Mutating a nanobody against an ALF repeat-containing protein

The target is an ALF repeat-containing protein from Actinomycetes: ILADPKSGKAVIREANRALDGTMDDQRAFLETGYRLAQAEDDRVAIARILADPKSGKAVIREANRALDGTMDDQRAFLETGYRLAQGEDDRVAAFRILADPNSSPALRAAASAALDGTLEELRYFIAVGQYQIH

The starting nanobody, numbered sequentially: QVQLQESGGGSVQAGGSLTLSCAASGYTLSTLIFGWFRQAPGKENEGVAAIELPDGTTTYADSVKGRFTISRDNAKDTVYLRMNSLKPEDTAIYYCASVDYSPVRGQTKLYWGQGTQVTVSS

A model of the two together, with the target as the first chain:
């Protein structure tokens, strides 16, 4: 658990407390404490996504739905739902660029190409590629 | 497969009005944005108006602001472009466009209608 680079602050804190304790303390952490600490870390991660000014409408909607749900709903959002919601926001943003008369012909062509591709290609266009085209 | 079908084009005199319709079907996921585009003879395809769903946020090209209105029928997958105070410069083929996502293929695809002609005579 401590060697996992994805472990959050609450997981690390509770794992360290278990390591400082008895065999019973370590056993209790492995049975239940890990899941509760992970749930705390997951809620913090979702709250950070909500606070990010770059988060779009679909990301905000799905993040709030996850916070209203169970610990498993929150885990599922962080594992897959966030990327899918971001893809939804990216599709709208790229379509806006395509429809904007002020976009250059090169930018419109790139937006059109990104809209005929994978979510990864679309994400790259929105996050990076659009700013490299004049 | 998504299909978009425009209708409502025709000829009108300057100052007149037309309403275009775009009927949409075949989406794998809910459509989140529709746009109207136009291509005048000898010119590039250009954006005219777009509507985002579900909140109905609209955007317009400066050349049509105040004259054109994009809207959607809440009960049907139909998007409209109401065009008032038409000018000869509005003469073009008008296209409806939208985008859909396929989870199975992991791909986004841009869809276009076949277009409807609008002719505005002076």
């Amino acid at each position: 658990i401590l060697a996992d680079p994805k472990s959050g602050k609450a997981v690390i804190r509770e794992a360290n407390r278990a390591l400082d304790g008895t065999m019973d303390d370590q056993r209790a952490f492995l049975e239940t404490g890990y899941r509760l600490a992970q749930a705390e870390d997951d809620r913090v991660a979702i709250a950070r996504i909500l606070a990010d000014p770059k988060s779009g409408k679909a990301v905000i909607r799905e993040a709030n739905r996850a916070l209203d749900g169970t610990m498993d709903d929150q885990r599922a959002f962080l594992e897959t739902g966030y990327r899918l919601a971001q893809g939804e926001d990216d599709r709208v943003a790229a379509f806006r660029i395509l429809a904007d008369p002020n976009s250059s012909p090169a930018l419109r062509a790139a937006a059109s190409a990104a809209l005929d591709g994978t979510l990864e290609e679309l994400r790259y266009f929105i996050a990076v590629g659009q700013y490299q085209i004049h | 497969q998504v299909q978009l079908q425009e209708s409502g084009g025709g000829s009108v005199q300057a100052g007149g009005s037309l309403t275009l319709s775009c009927a949409a079907s075949g989406y794998t996921l809910s459509t989140l944005i529709f746009g109207w585009f136009r291509q005048a003879p000898g010119k590039e395809n250009e954006g005219v108006a777009a509507i985002e769903l579900p909140d109905g946020t609209t955007t317009y090209a400066d050349s049509v602001k105040g004259r054109f209105t994009i809207s959607r029928d809440n009960a049907k997958d139909t998007v409209y472009l109401r065009m008032n105070s038409l000018k000869p410069e509005d003469t073009a083929i008008y296209y409806c466009a939208s985008v859909d996502y396929s989870p199975v293929r992991g791909q986004t695809k841009l869809y276009w209608g076949q277009g409807t002609q609008v002719t505005v005579s002076s």

Every structure and binding outcome here comes from computational prediction rather than measurement.

1. T57V+G106A+L110R. Binder T57 hydrogen-bonds to target K57, and G106 grazes target G117 to L119. L110 rests against target F95, L98, S112 and L115, with backbone hydrogen bonds nearby. The mutant is predicted to diminish binding sharply and has no reliable pose. A charge in leucine's mostly nonpolar site is a plausible cause.

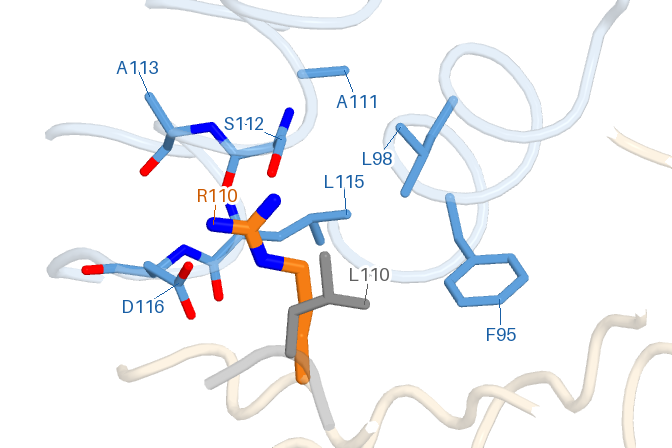
L110R overlaid on the earlier pose, with the old side chain gray, the new one orange, and target residues including F95, L98 and L115 blue. Each close-up shows one of several predicted models, with close polar atoms joined by dashes; a bond that most other predictions lack is treated as absent in the text.

2. F34Y+Y101F+Q107R. In CDR1, F34 skims target F95. In CDR3, Y101 lies against target R91 and L119, and Q107 against target G117 and T118. Superior by the score, this mutant becomes the running best. Y34 and R107 keep their predecessors' contacts, while F101 meets target E88 and bonds to R91 through its backbone. Binder P103 and G106 now engage target L119, so CDR3 may sit more snugly.

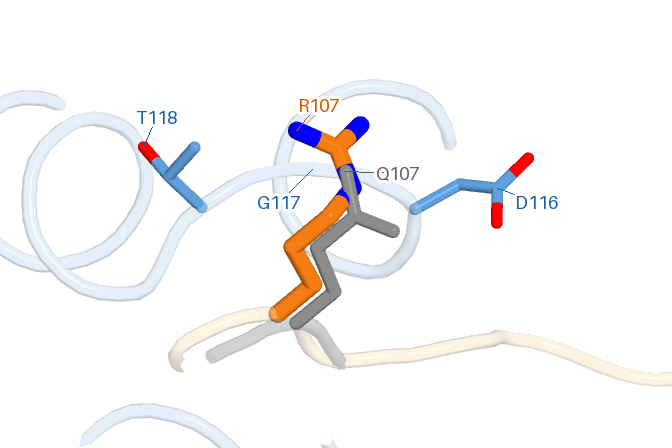
Q107R beside target D116, G117 and T118.

3. L32R+S102G+L110V. L32 touches target E88, R91 and V92, S102 brushes target R91, and L110 occupies its nonpolar site. The mutant is inferior by the score. R32 forms salt bridges with target E88 and D89 but approaches the positive R61. The shorter V110 no longer reaches target F95, L98 or S112, a loss that may outweigh the new ion pairs.

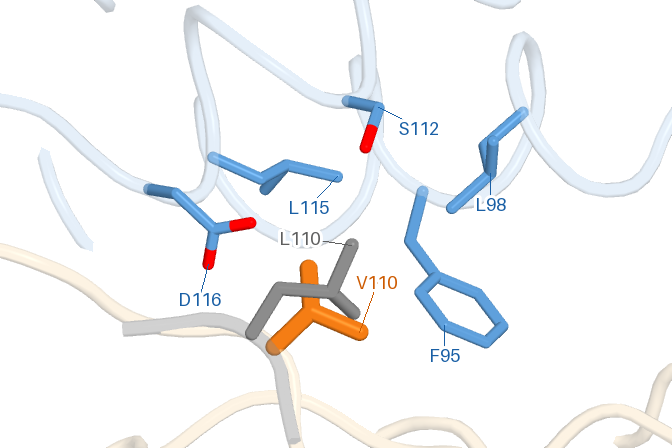
L110V with target F95, L98, S112 and L115.

4. L32I+Y34N. L32 again starts against target E88, R91 and V92, with Y34 at the fringe of target F95. Predicted binding is essentially unchanged. I32 retains target E88 and R91, and N34 still only skims F95, suggesting that position 34 needs no ring.

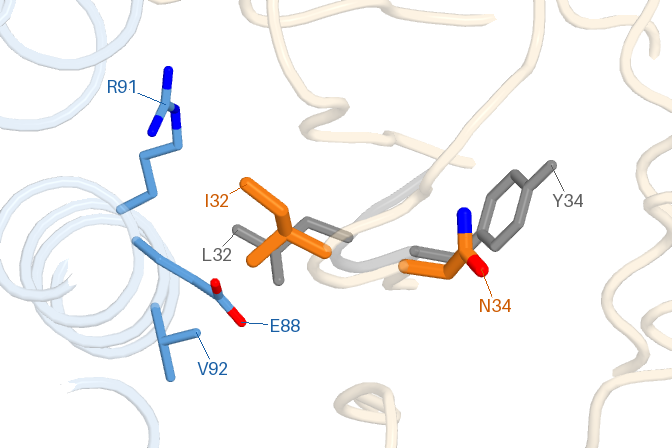
L32I+Y34N near target E88, R91 and V92.

5. E52R+G106E. In CDR2, E52 touches target V92 and pairs with target R96. In CDR3, G106 shares a backbone hydrogen bond with target L119. The mutant is predicted to boost binding and is the new running best. R52 pairs with target E88, despite the positive K57 and R61 nearby. E106 keeps the backbone bond and adds a salt bridge to target R83, while framework G47 gains a backbone bond to target A99. Either new ion pair could contribute.

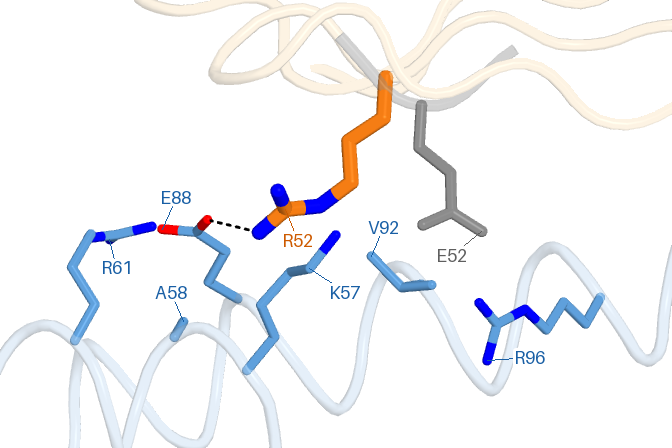
E52R among target K57, R61, E88 and R96.

6. K109N+L110G. Both original residues bond to the backbone of target L115. K109 also pairs with target D116, and L110 nestles against target L98, S112 and L115. The mutant is far inferior by the score, with no trustworthy pose. Glycine removes the nonpolar side chain and asparagine removes the charge, which probably loosens this stretch of CDR3.

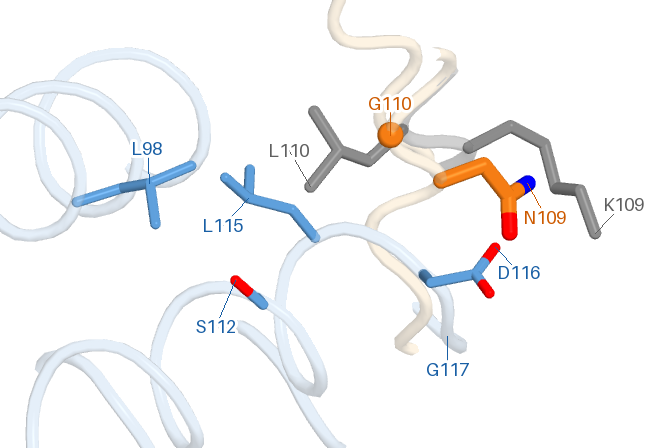
K109N+L110G overlaid on the earlier pose, near target L98, L115 and D116.

7. F101G+R107L+T108I. F101 covers target R91 and L119, and R107 lies along target G117 and T118. T108 touches target R91 and L115 and bonds to the G117 backbone. Together these mutations are predicted to diminish binding greatly, and the docking becomes uncertain. Losing the ring or crowding position 108 could each be responsible.

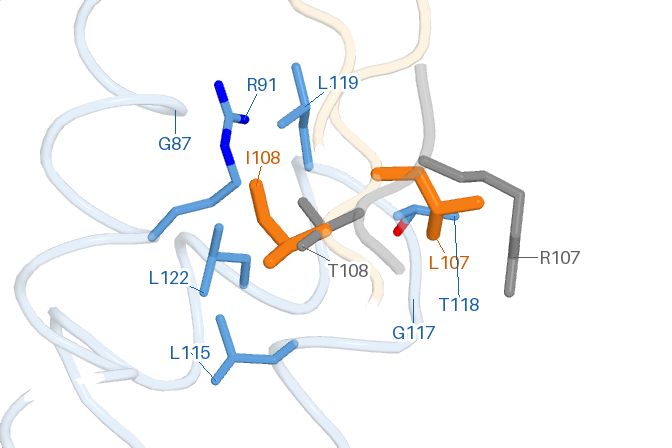
R107L+T108I overlaid on the earlier pose, by target R91, L115, G117 and T118.

8. V99S+R107F. V99 sits among target R91, F95 and L115, and R107 flanks target G117 and T118. By the score, the result is far inferior. The binder shifts, losing G47's bond to target A99. F107 keeps the same neighbors, but S99 trades its packing for hydrogen bonds to target R91, likely a poor substitute in so nonpolar a spot.

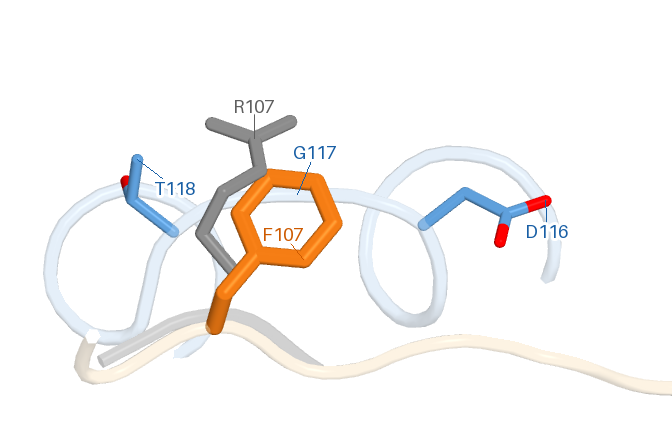
R107F beside target D116, G117 and T118.

9. R52Q+T57I+F101H. R52 pairs with target E88, T57 hydrogen-bonds to target K57, and F101 rests on target R91 and L119. This combination is predicted to diminish binding. Q52 exchanges the salt bridge for a hydrogen bond to target R96, I57 simply leans on target K57, and H101 leaves target L119 for E88. The lost ion pair and the more polar ring are both reasonable suspects.

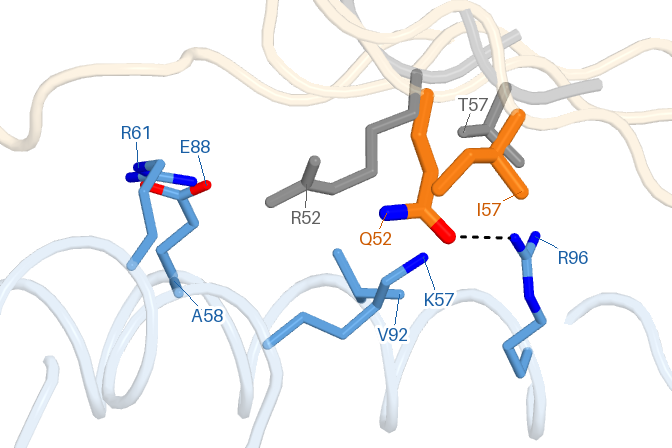
R52Q+T57I with target K57, E88, V92 and R96.

10. L32K+I33G+V99T. L32 contacts target E88 and R91, I33 contacts target V92 and F95, and V99 contacts target R91, F95 and L115. The mutant proves far inferior by the score and yields no dependable pose. Deleting one nonpolar neighbor of target F95 and making another polar may undo the central packing, though K32 could also contribute.

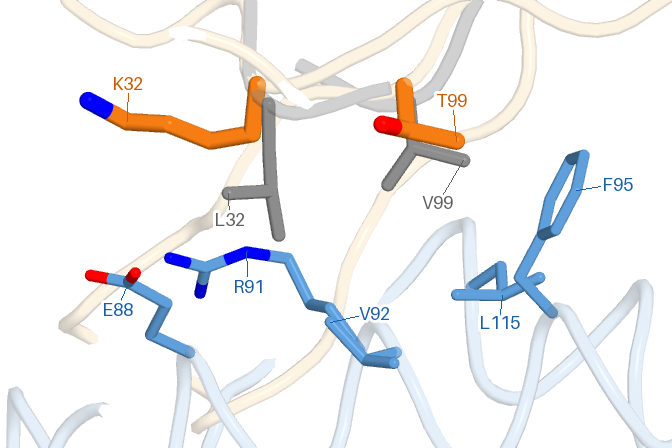
L32K+V99T overlaid on the earlier pose, near target E88, R91, F95 and L115.

11. L32Y+D55Q. L32 lies against target E88 and R91, while D55 in CDR2 forms a salt bridge with target K57. The score stays about level. Y32 hydrogen-bonds to target E88, binder R52 loses its pairing with that residue, and Q55 only grazes target R61. The new bond may offset the losses, or these ion pairs may contribute little.

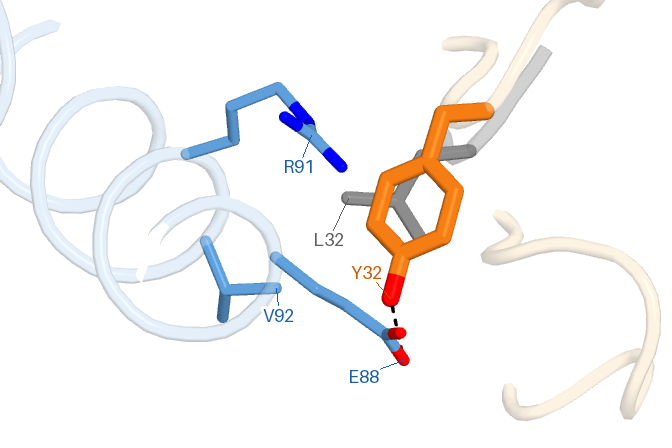
L32Y with target E88, R91 and V92.

12. L32R+L110V. Two mutations from mutant 3 return, replacing L32 at target E88 and R91, and L110 at target L98, S112 and L115. They are predicted to diminish binding severely, leaving no credible pose. S102G is therefore not needed for a loss, but the added charge and the shortened side chain remain inseparable as causes.

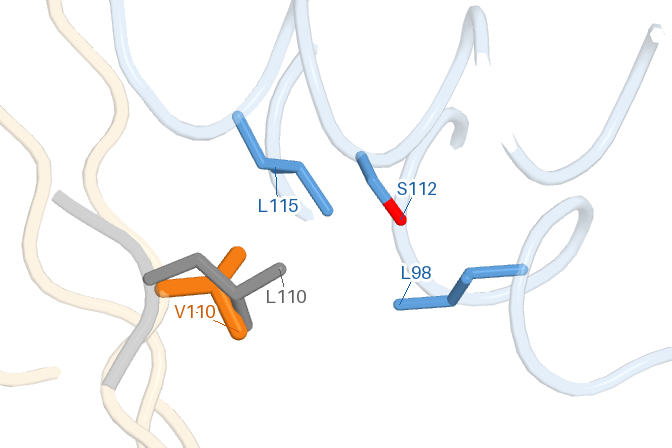
L110V overlaid on the earlier pose, beside target L98, S112 and L115.

13. R107N+T108Q. R107 runs along target G117 and T118, and T108 bonds to the G117 backbone while touching target R91 and L115. The mutant is far inferior by the score. The binder moves, leaving N107 without a lasting partner and Q108 grazing the distant target E31. Glutamine may be too long for the original site.

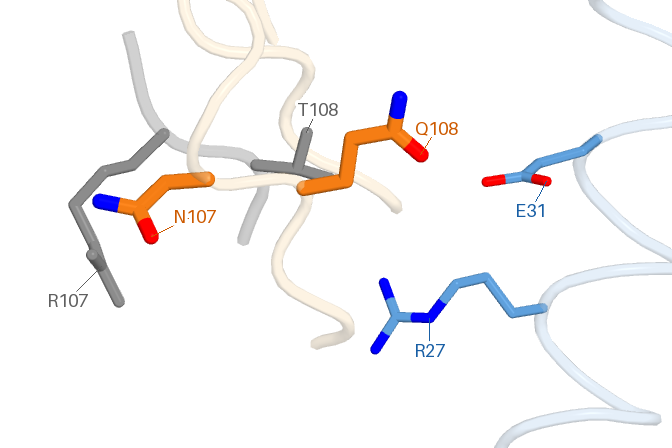
R107N+T108Q near target R27 and E31, with the old binder overlaid on the new pose.

14. L32T+P54S. L32 contacts target E88 and R91, and P54 in CDR2 only brushes E88. The pair is predicted to boost binding and is carried forward as the running best. T32 hydrogen-bonds to target R91, S54 does so to target E88, and binder R52 adds a salt bridge to target D89. Small hydroxyl side chains seem well matched to this charged patch, though neither is tested alone.

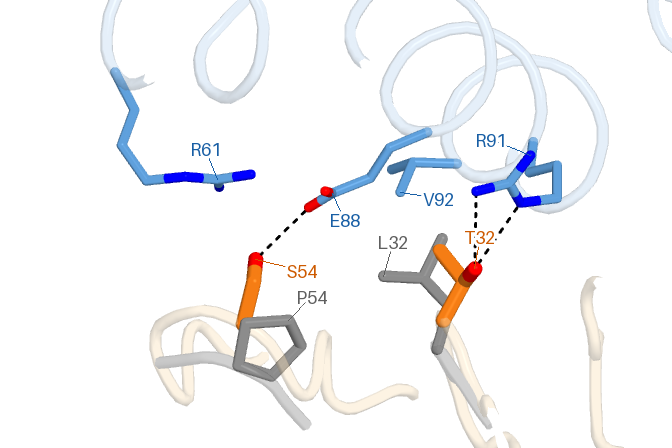
L32T+P54S among target R61, E88, R91 and V92.

15. T57D+R105K+T108S. T57 hydrogen-bonds to target K57, R105 has no consistent partner, and T108 sits against target R91, L115 and G117. Predicted binding holds steady. D57 pairs with target K57 and R96, but binder D55 loses its own bridge to K57, so the changes may cancel. K105 remains free, and S108 preserves the backbone bond to target G117.

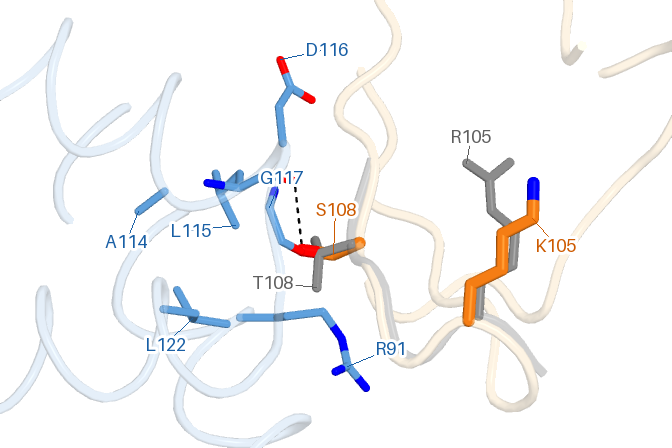
R105K+T108S, with target R91, L115, D116 and G117.

16. D55L+T57I. Both original side chains make polar bonds to target K57. The mutant is comparable by the score. L55 and I57 instead rest against that lysine, so its polar bonds appear dispensable. This also suggests that the mutations at position 57 were not the main problem in mutants 1 and 9.

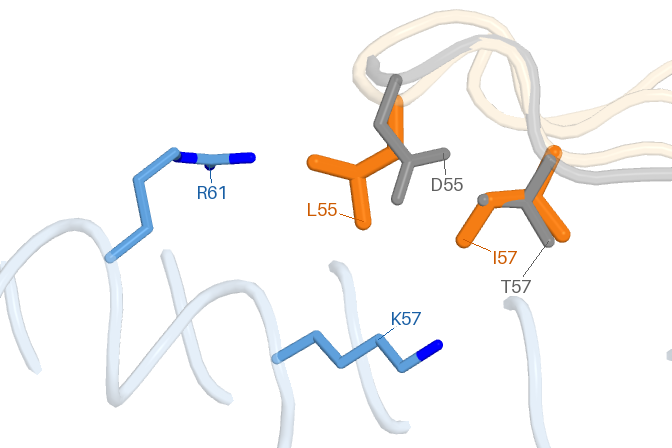
D55L+T57I beside target K57 and R61.

17. R105K+T108S. The unpartnered R105 and the T108 beside target R91, L115 and G117 change again, this time without T57D. The mutant is predicted to leave binding much as it is. S108 keeps threonine's contacts, suggesting that the methyl group is optional. Comparison with mutant 15 indicates that T57D adds little.

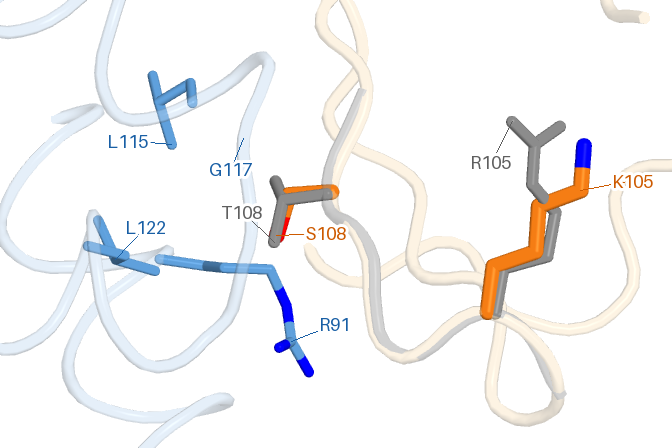
R105K+T108S, with target R91, L115, G117 and L122.

The best design overall is mutant 14, which carries L32T+F34Y+E52R+P54S+Y101F+G106E+Q107R. It is far superior to the start by the score, and its interface is predicted with confidence: QVQLQESGGGSVQAGGSLTLSCAASGYTLSTTIYGWFRQAPGKENEGVAAIRLSDGTTTYADSVKGRFTISRDNAKDTVYLRMNSLKPEDTAIYYCASVDFSPVRERTKLYWGQGTQVTVSS

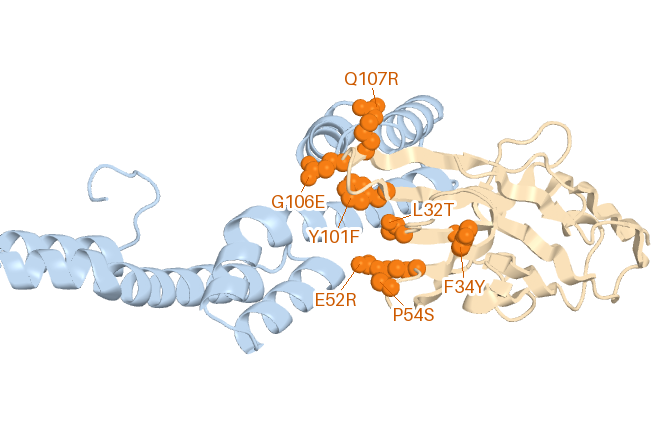
The final complex, with the target pale blue, the binder pale orange, and side chains that differ from the start as orange spheres.

The predictions favor a nonpolar center around target F95, L98 and L115, supplied by binder I33, F37, A50, A97, V99, L110 and W112. CDR3 should hold F101 against target L84, R91 and L119, and keep backbone bonds from positions 106 and 108 to 110 to target L115, G117 and L119. Position 108 appears to need a small side chain, threonine or serine.

At the charged rim, the favored design places hydroxyls at binder 32 and 54 for target R91 and E88, arginine at 52 for target E88 and D89, and glutamate at 106 for target R83. Binder positions 34, 55, 57 and 105 look tolerant.

The predictions argue against shrinking or charging binder L110, making V99 polar, stripping the side chain from I33 or F101, enlarging T108, placing a positive charge at 32, or swapping R107 for leucine, phenylalanine or asparagine. Each of these appears only alongside other mutations, so its individual cost remains an inference.